User: The target is a MoaD/ThiS family protein from Chloroflexota.

Target sequence: MKIEVNLVAAYKLIAQKGRLTLELPEKSSVHDVIKAVVKTAPALKSHWLEKDGSPSQQLHPFLNGDDVSTLSEGLNTCLETGDSLEFIPPLSGG

Starting nanobody, numbered sequentially: DVQLVESGGGLVQPGGSLRLSCAASGDTSRIFLYGWYRQAPGKQRELVATIILRTNTMYADSVKGRFTISRDNAKNTVYLQMNSLRPEDTAVYYCNAYYLGSSHKLREYWGQGTLVTVSS

In silico complex, binder last:
């Protein structure tokens, strides 16, 4: 399935690209997209992943404009072809 | 809804300066991020500068030390001060904004662009 990823502001500059189209297995999750993006743009690793490889709690993805943290499955939310994820840098200074 | 209107573009000599303005109108209280992008003929649109909330700024390497992004919250306006302009800075410059609604719905807005030409 094809997933569109939009890297916003600081992430766009860090990755040196802003828009990615990913080919992922059916029923891949938001978490799977995070891993795939880090593989494609390794400069994001220290910003997106904790030392143990888990996603940073400051990472704020939006699925088709909806805040993933408000979805019942969170980062485990399964995706469908044509879905779009936007990754926004932290909104606070910390 | 939000509307963004750029102004301040024009013809300027190399080494000169311009200040671009992006006036935001509508429900601007929920805008949390502004960016300036540019698109030169035959090239892809590129991020030039971004400001998150009031203080977190980042710049493309090609403009660091020459361009400054700032915002005036009272006027709902974002500026791009461009100094030491070069012919390769010639492009249409676009203002961009991200809006986070009360229902956690993300929206993106673009202006229509303002042309900057740097030439003798």
């Amino acid at each position: 399935m094809k997933i569109e990823v939009n890297l916003v502001a600081a992430y766009k500059l860090i990755a040196q690209k802003g828009r990615l189209t990913l080919e992922l297995p059916e029923k891949s999750s938001v978490h799977d997209v995070i891993k795939a993006v880090v593989k494609t743009a390794p400069a994001l690793k220290s910003h997106w992943l904790e030392k143990d490889g888990s996603p940073s709690q400051q990472l704020h993805p939006f699925l088709n404009g909806d805040d993933v943290s408000t979805l019942s499955e969170g980062l485990n939310t399964c995706l469908e072809t044509g879905d779009s994820l936007e990754f926004i840098p932290p909104l606070s200074g910390g | 809804d939000v509307q963004l209107v750029e102004s301040g573009g024009g013809l300027v000599q190399p080494g000169g300066s311009l200040r671009l303005s992006c006036a935001a109108s509508g429900d601007t209280s929920r805008i949390f991020l502004y960016g300036w992008y540019r698109q030169a003929p035959g090239k892809q649109r590129e991020l030039v500068a971004t400001i998150i909330l009031r203080t977190n700024t980042m710049y493309a390497d090609s403009v660091k030390g020459r361009f400054t992004i700032s915002r005036d919250n009272a006027k709902n306006t974002v500026y791009l001060q461009m100094n030491s302009l070069r012919p390769e800075d010639t492009a249409v410059y676009y203002c961009n904004a991200y809006y986070l609604g009360s229902s956690h719905k993300l929206r993106e807005y673009w202006g229509q662009g303002t042309l900057v030409t740097v030439s003798s």

Model: All structures and binding effects described here are computed, and none comes from an experiment.

User: What does M58H do in the nanobody's CDR2?

Model: It is predicted to stabilize the complex. The starting design has no reliable placement on the target, so Met58 has no contacts to compare. With His58 the nanobody settles into position, and the ring rests against the target's helical Ala10, whose small side chain plausibly leaves room for it. This candidate becomes the template.

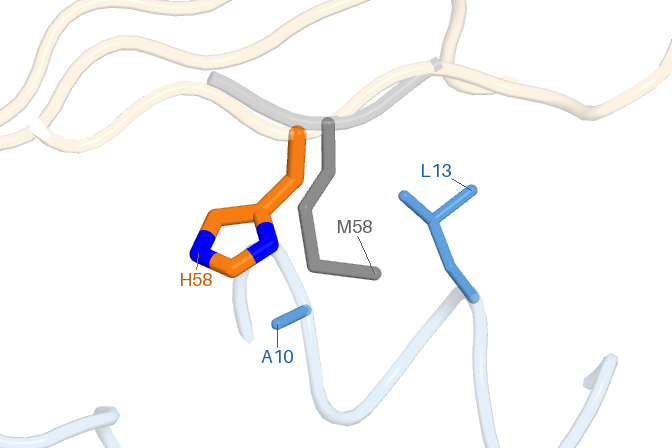
M58H near target Ala10 and Leu13, with the old side chain gray, the new one orange and target residues blue. These views use one predicted model apiece and draw its polar contacts as dashes; the description keeps to bonds found in a majority of the models.

User: What about K105R in CDR3?

Model: That is a predicted loss. The binder's Lys105 forms a salt bridge with target Asp66, hydrogen-bonds to the Asn64 backbone and lies against Gly65. Arginine keeps the positive charge, yet the binding mode becomes uncertain. Its broader tip may fit this loop poorly in the present template, which keeps lysine.

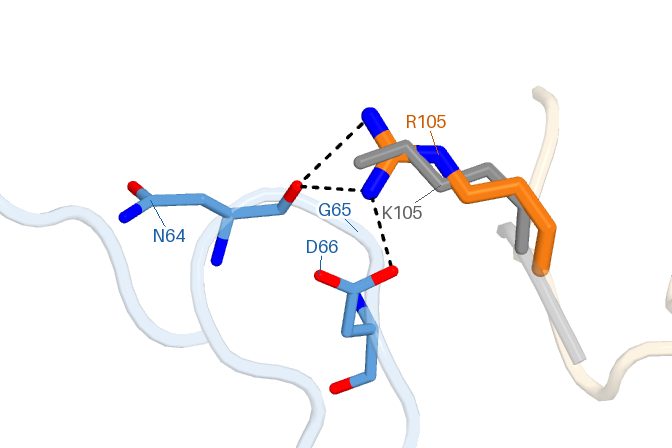
K105R beside target Asn64, Gly65 and Asp66.

User: How does L53K fare in CDR2?

Model: It is predicted to be harmful. The binder's Leu53 makes a hydrophobic contact with Leu91 in the target's C-terminal tail, and with lysine the nanobody has no dependable position. This template may rely on that pairing of leucines, so Leu53 stays.

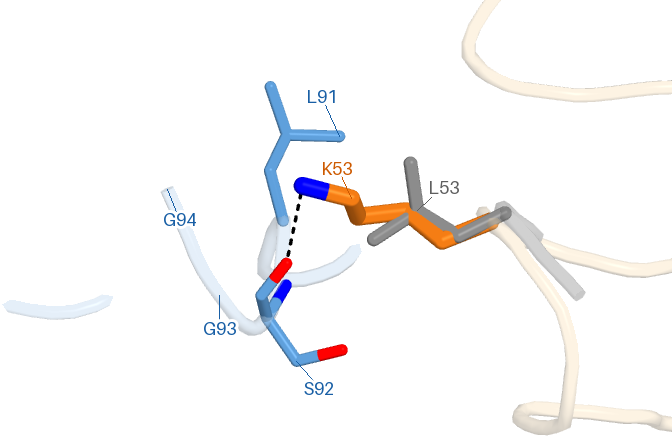
L53K alongside the target's tail, from Leu91 to Gly94.

User: And L53K together with S102D in CDR3?

Model: The pair is predicted to destabilize the complex. The binder again gives up Leu53 against target Leu91, while Ser102 has no consistent contact to lose. The pose is unresolved, as with L53K alone, so the added aspartate offers no evident rescue. Neither substitution is kept.

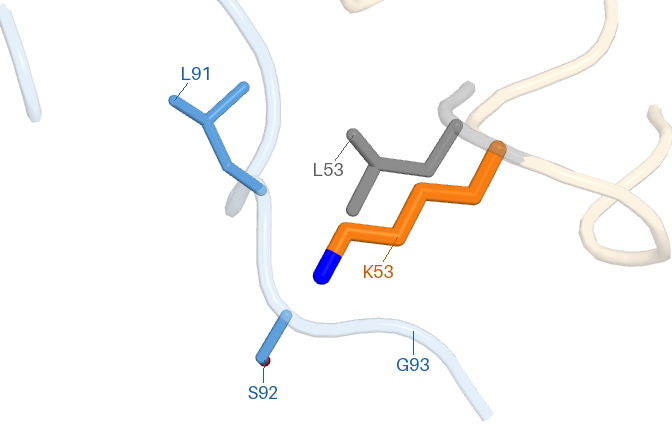
L53K near target Leu91, Ser92 and Gly93.

User: What happens with H104L and K105R, neighbors in CDR3?

Model: A large predicted loss follows. In the template, His104 touches target Asp67 and Thr70 and forms two hydrogen bonds with Asp67, one between the backbones. Lys105 holds the adjoining Asn64 to Asp66 stretch. The candidate has no clear pose and is dropped. It does worse than K105R alone, suggesting that replacing the polar histidine ring adds a cost.

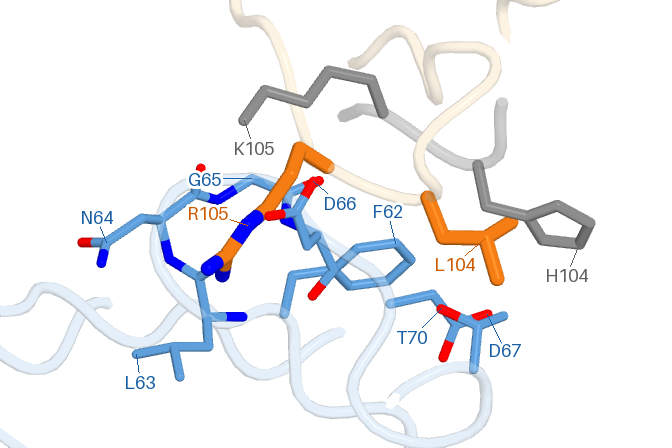
H104L and K105R overlaid on the template's pose, by target residues Phe62 through Asp67 and Thr70.

User: Suppose L33N in CDR1, I52E and L53K in CDR2, and L100V in CDR3 come together?

Model: The combination is predicted to be helpful, and it becomes the template. Leu33 only grazes target Val8 and Ala9, whereas Asn33 sits against Pro89. Glu52 keeps the Pro89 contact of Ile52, Lys53 moves from Leu91 to Ser92 and Gly93, and Val100 adds Leu91 to the Phe62 contact of Leu100.

Elsewhere, the binder's Phe32 gains target Pro89, His58 reaches Ile14, and Asp61 hydrogen-bonds to Gln16. His104 loses its hold on Asp67, and Lys105 its bond to Asn64. Broader coverage of the tail may outweigh those losses, and Val100 covering Leu91 may explain why Lys53 is now tolerated. No single substitution can be credited.

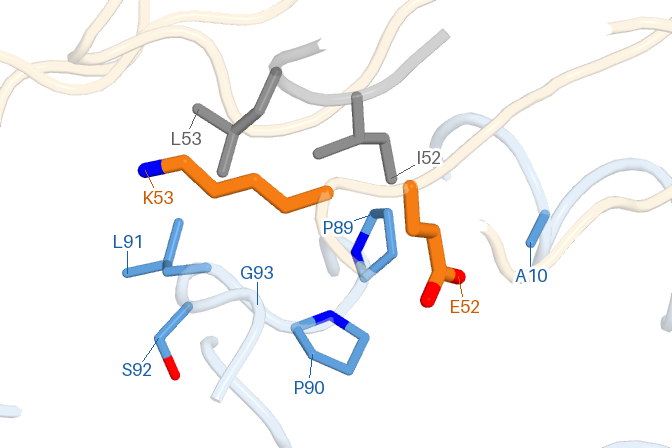
I52E and L53K with target Ala10 and the stretch from Pro89 to Gly93.

User: What is the effect of F32V in CDR1?

Model: It is predicted to destabilize the complex. The binder's Phe32 spans target Ile88, Pro89 and Leu91, while the smaller valine reaches only Leu91. The lost hydrophobic coverage is a likely cost in this setting, and the template keeps phenylalanine.

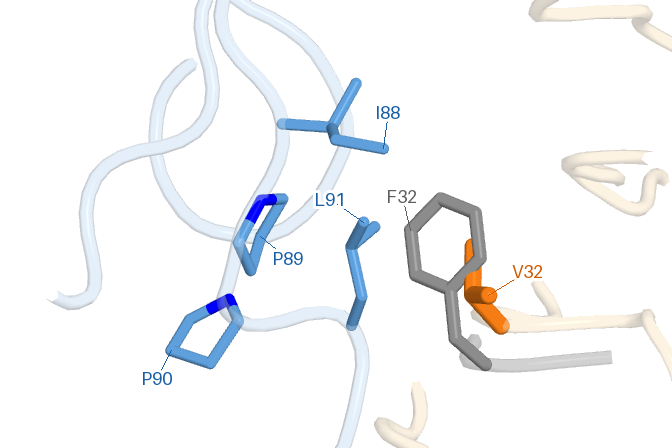
F32V facing target Ile88, Pro89, Pro90 and Leu91.

User: What if F32V comes with R54G and H58A in CDR2, plus H104G?

Model: Together they give a predicted loss and are not carried forward. Val32 again reaches only target Leu91. Arg54 lies along Gly93 and Gly94 and hydrogen-bonds to the Gly93 backbone, but Gly54 merely brushes Gly93. Ala58 retains Ala10 and loses Ile14, and Gly104 trades the Thr70 contact for a backbone hydrogen bond with Asp67.

The binder's Tyr98 also takes over target Ile88 from Leu106, which gains a backbone bond with Gly65. Shrinking four side chains may remove more than the new bonds repay, though the blame cannot be divided.

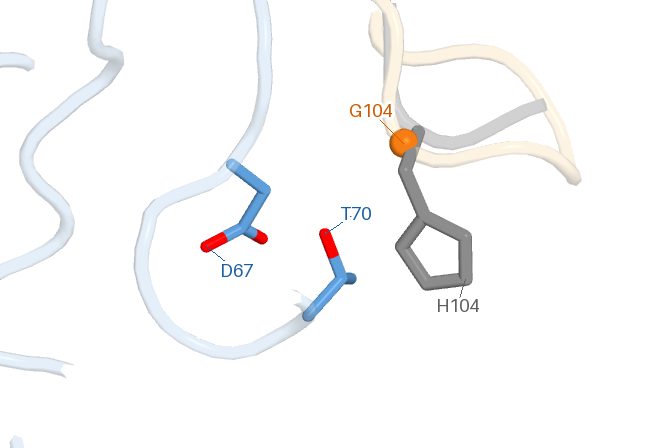
H104G next to target Asp67 and Thr70.

User: How about F32M with H104Y?

Model: These are predicted to be very harmful, and the template stands. The binder's Phe32 covers target Ile88, Pro89 and Leu91, and His104 leans on Thr70. With a flexible methionine and a larger ring in their places, no trustworthy pose emerges. Either change, or both, could be responsible.

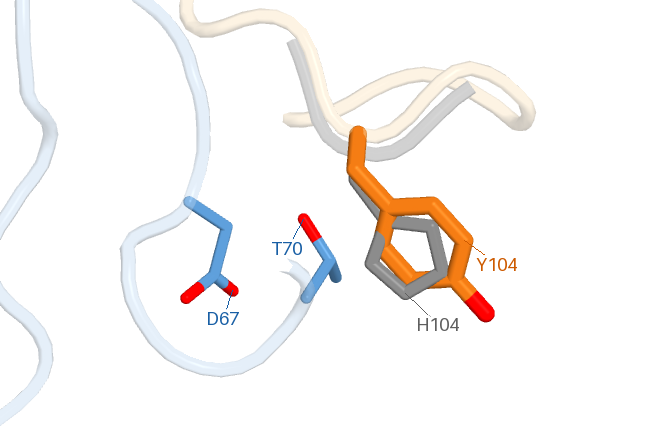
H104Y near target Asp67 and Thr70.

User: And H104L by itself?

Model: It is predicted to destabilize the complex severely. The binder's His104 touches only target Thr70 here, yet leucine leaves the whole nanobody without a settled position. One contact hardly explains so much, although a flat, polar ring may suit this edge of the site better than a branched hydrocarbon. Histidine stays.

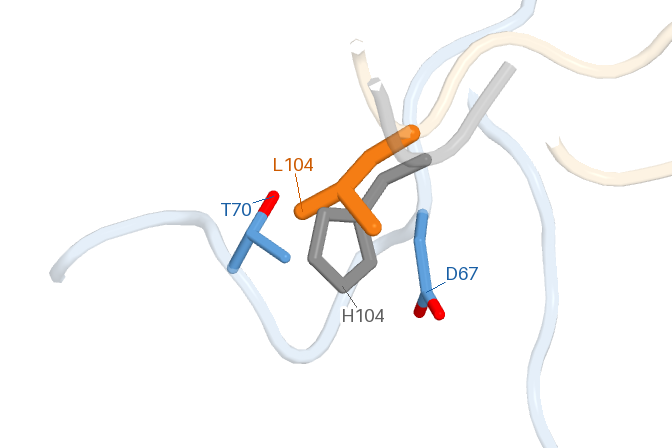
H104L with target Asp67 and Thr70.

User: What do F32N and V100I do together?

Model: They bring a large predicted loss and are set aside. The binder's Phe32 and Val100 both meet target Leu91, with Phe32 also covering Ile88 and Pro89, and Val100 touching Phe62. The candidate's placement is uncertain. Polar asparagine seems a poor match for this hydrophobic patch, but the extra bulk of isoleucine could also contribute.

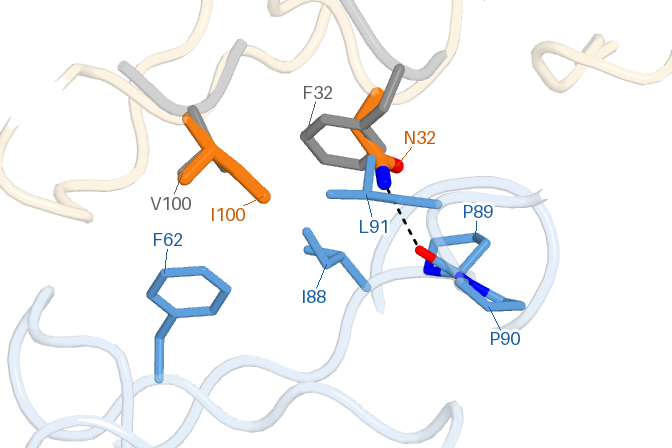
F32N and V100I around target Phe62 and Ile88 through Leu91.

User: What about F32V, R54G and K105R, along with T55G in CDR2?

Model: This set is predicted to stabilize the complex and becomes the template. Val32 keeps only target Leu91. Gly54 gives up the arginine's hydrogen bond and just skims Ser92 to Gly94, while position 55 has no lasting contact before or after. Where Lys105 has only the Asp66 salt bridge, Arg105 also bonds to the Asn64 backbone and lies against Gly65.

The binder's framework Tyr37 gains a hydrogen bond to target Lys12, Tyr98 takes Ile88 from Leu106, and Leu106 forms a backbone bond with Gly65. A firmer grip on the Asn64 to Asp66 loop may offset the lighter hold on the tail. F32V and K105R are each predicted losses alone on earlier templates, so their effects appear to depend on their surroundings.

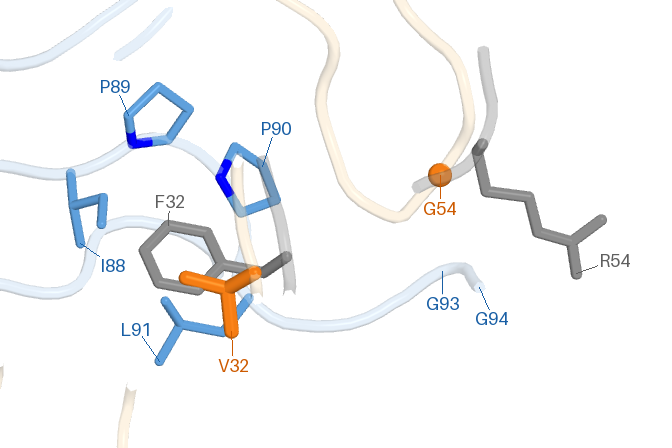
F32V and R54G along target Ile88 to Leu91, Gly93 and Gly94.

User: How does V32I fare with Y98F, H104K and L106P in CDR3?

Model: The predicted loss is large, so none is kept. Ile32 adds target Ile88 to its Leu91 contact, but Phe98 loses Ile88 and retains only Val8. His104 has a backbone bond with Asp67 and touches Thr70, whereas Lys104 only grazes Phe62, Gly65 and Asp67. Pro106 keeps Phe62, swaps Glu86 for Ile88 and loses the backbone bond with Gly65.

The binder's Tyr37, Thr50 and Glu52 also let go of target Lys12, Ala10 and Pro89, respectively. Proline has no backbone NH to donate, so disrupted pairing between the loops is a plausible cause, though it is not isolated.

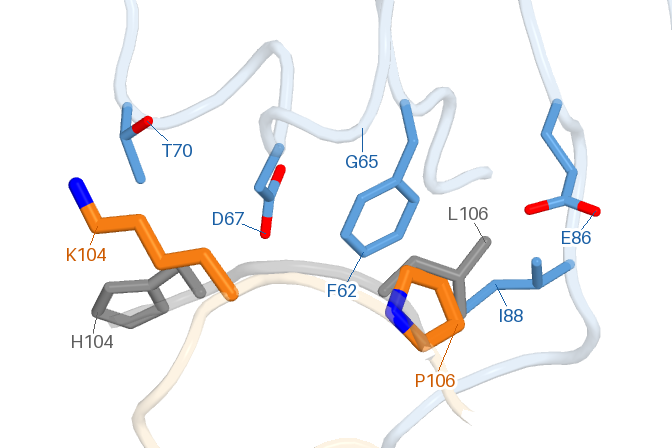
L106P and H104K among target Phe62, Gly65, Asp67, Thr70, Glu86 and Ile88.

User: What does H104L alone do on the current template?

Model: It is predicted to be harmful, and histidine remains. Like His104, the binder's Leu104 forms the backbone bond with target Asp67 and touches Thr70, so the contacts do not explain the difference. A preference for a polar ring beside these polar residues would fit the earlier leucine results.

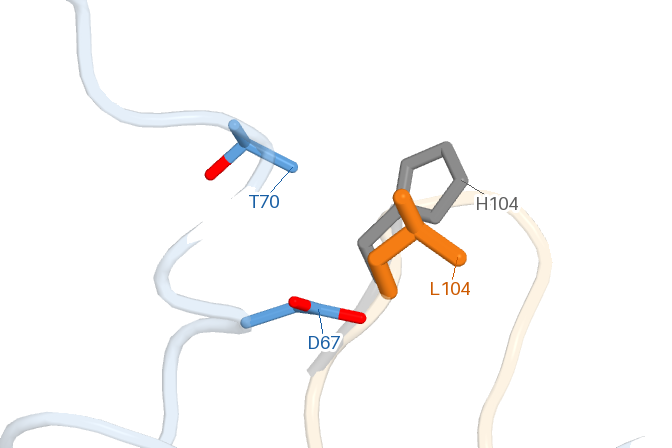
H104L beside target Asp67 and Thr70.

User: What follows from E52G and G54S with R105N and L106G?

Model: They are predicted to destabilize the complex greatly and are discarded. In the template, Glu52 meets target Pro89 and Gly54 skims the tail. Arg105 engages Asn64, Gly65 and Asp66, while Leu106 touches Phe62 and Glu86 and bonds to the Gly65 backbone. No convincing pose remains. Asparagine cannot form the salt bridge and glycine has no side chain to bury, so several anchors probably fail together.

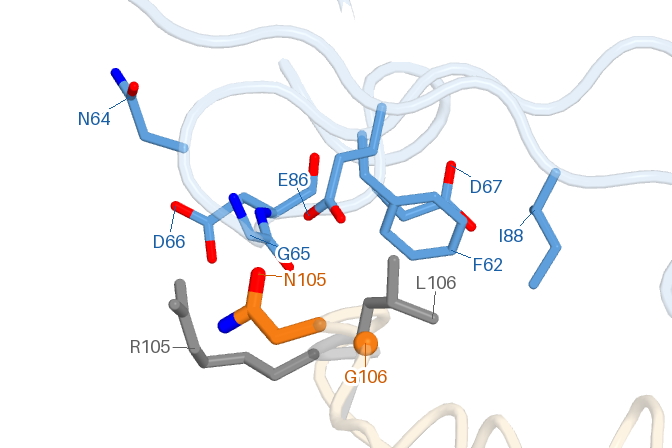
L106G and R105N overlaid on the template's pose, near target Phe62, Asn64 through Asp67, Glu86 and Ile88.

User: And G101S with R107Y, both in CDR3?

Model: The pair gives a predicted gain and is carried forward. Neither binder position contacts the target consistently, before or after, so direct contacts offer no explanation. Serine and tyrosine might favor the bound shape of CDR3, but that is conjecture, and their effects cannot be separated.

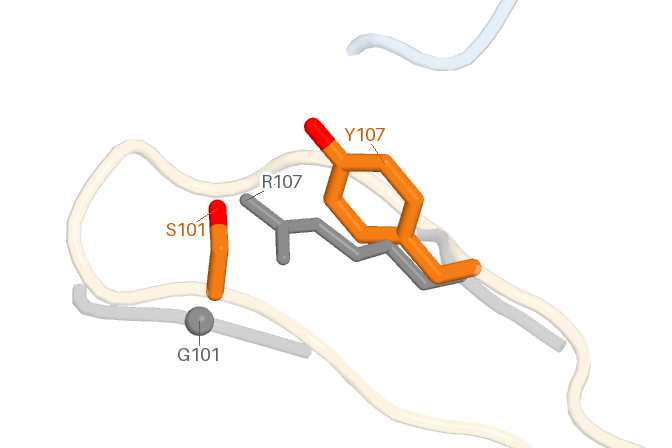
G101S and R107Y, with no target residue close enough to be drawn.

User: Which design is best overall?

Model: It is the candidate that adds G101S and R107Y. It has a well-defined modelled interface and is predicted to form a much more stable complex than the starting nanobody.

Final sequence: DVQLVESGGGLVQPGGSLRLSCAASGDTSRIVNYGWYRQAPGKQRELVATIEKGGNTHYADSVKGRFTISRDNAKNTVYLQMNSLRPEDTAVYYCNAYYVSSSHRLYEYWGQGTLVTVSS

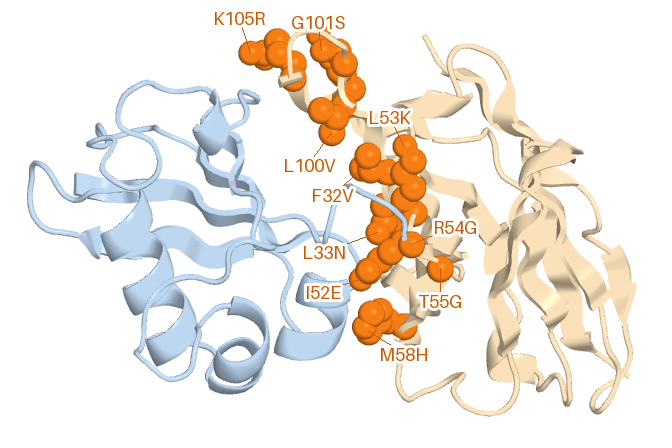
The final complex, with the target pale blue, the binder pale orange and side chains that differ from the start as orange spheres.

User: What does this target want from a binder?

Model: The predictions favor a CDR3 that pairs with the target's Asn64 to Asp67 loop. His104 and Leu106 supply backbone hydrogen bonds, and a long, positive side chain at 105, finally arginine, meets Asp66.

They also favor hydrophobic cover nearby: binder Tyr98 on target Val8 and Ile88, Val100 and Leu106 on Phe62, and Val32 and Val100 on Leu91. Along the tail, the long side chains of Glu52 and Lys53 contribute through packing. At the target's Ala9 to Leu13 segment, the binder's His58 and Thr50 meet the small alanines, Leu47 adds a nonpolar surface, and Tyr37 hydrogen-bonds to Lys12.

The clearest thing to avoid is replacing His104, especially with leucine. Asparagine at 32 or 105, and proline or glycine at 106, are also suspect, although they appear only in combinations. Val32, Lys53 and Arg105 are favored only alongside other substitutions, so each needs to be judged in the template that carries it.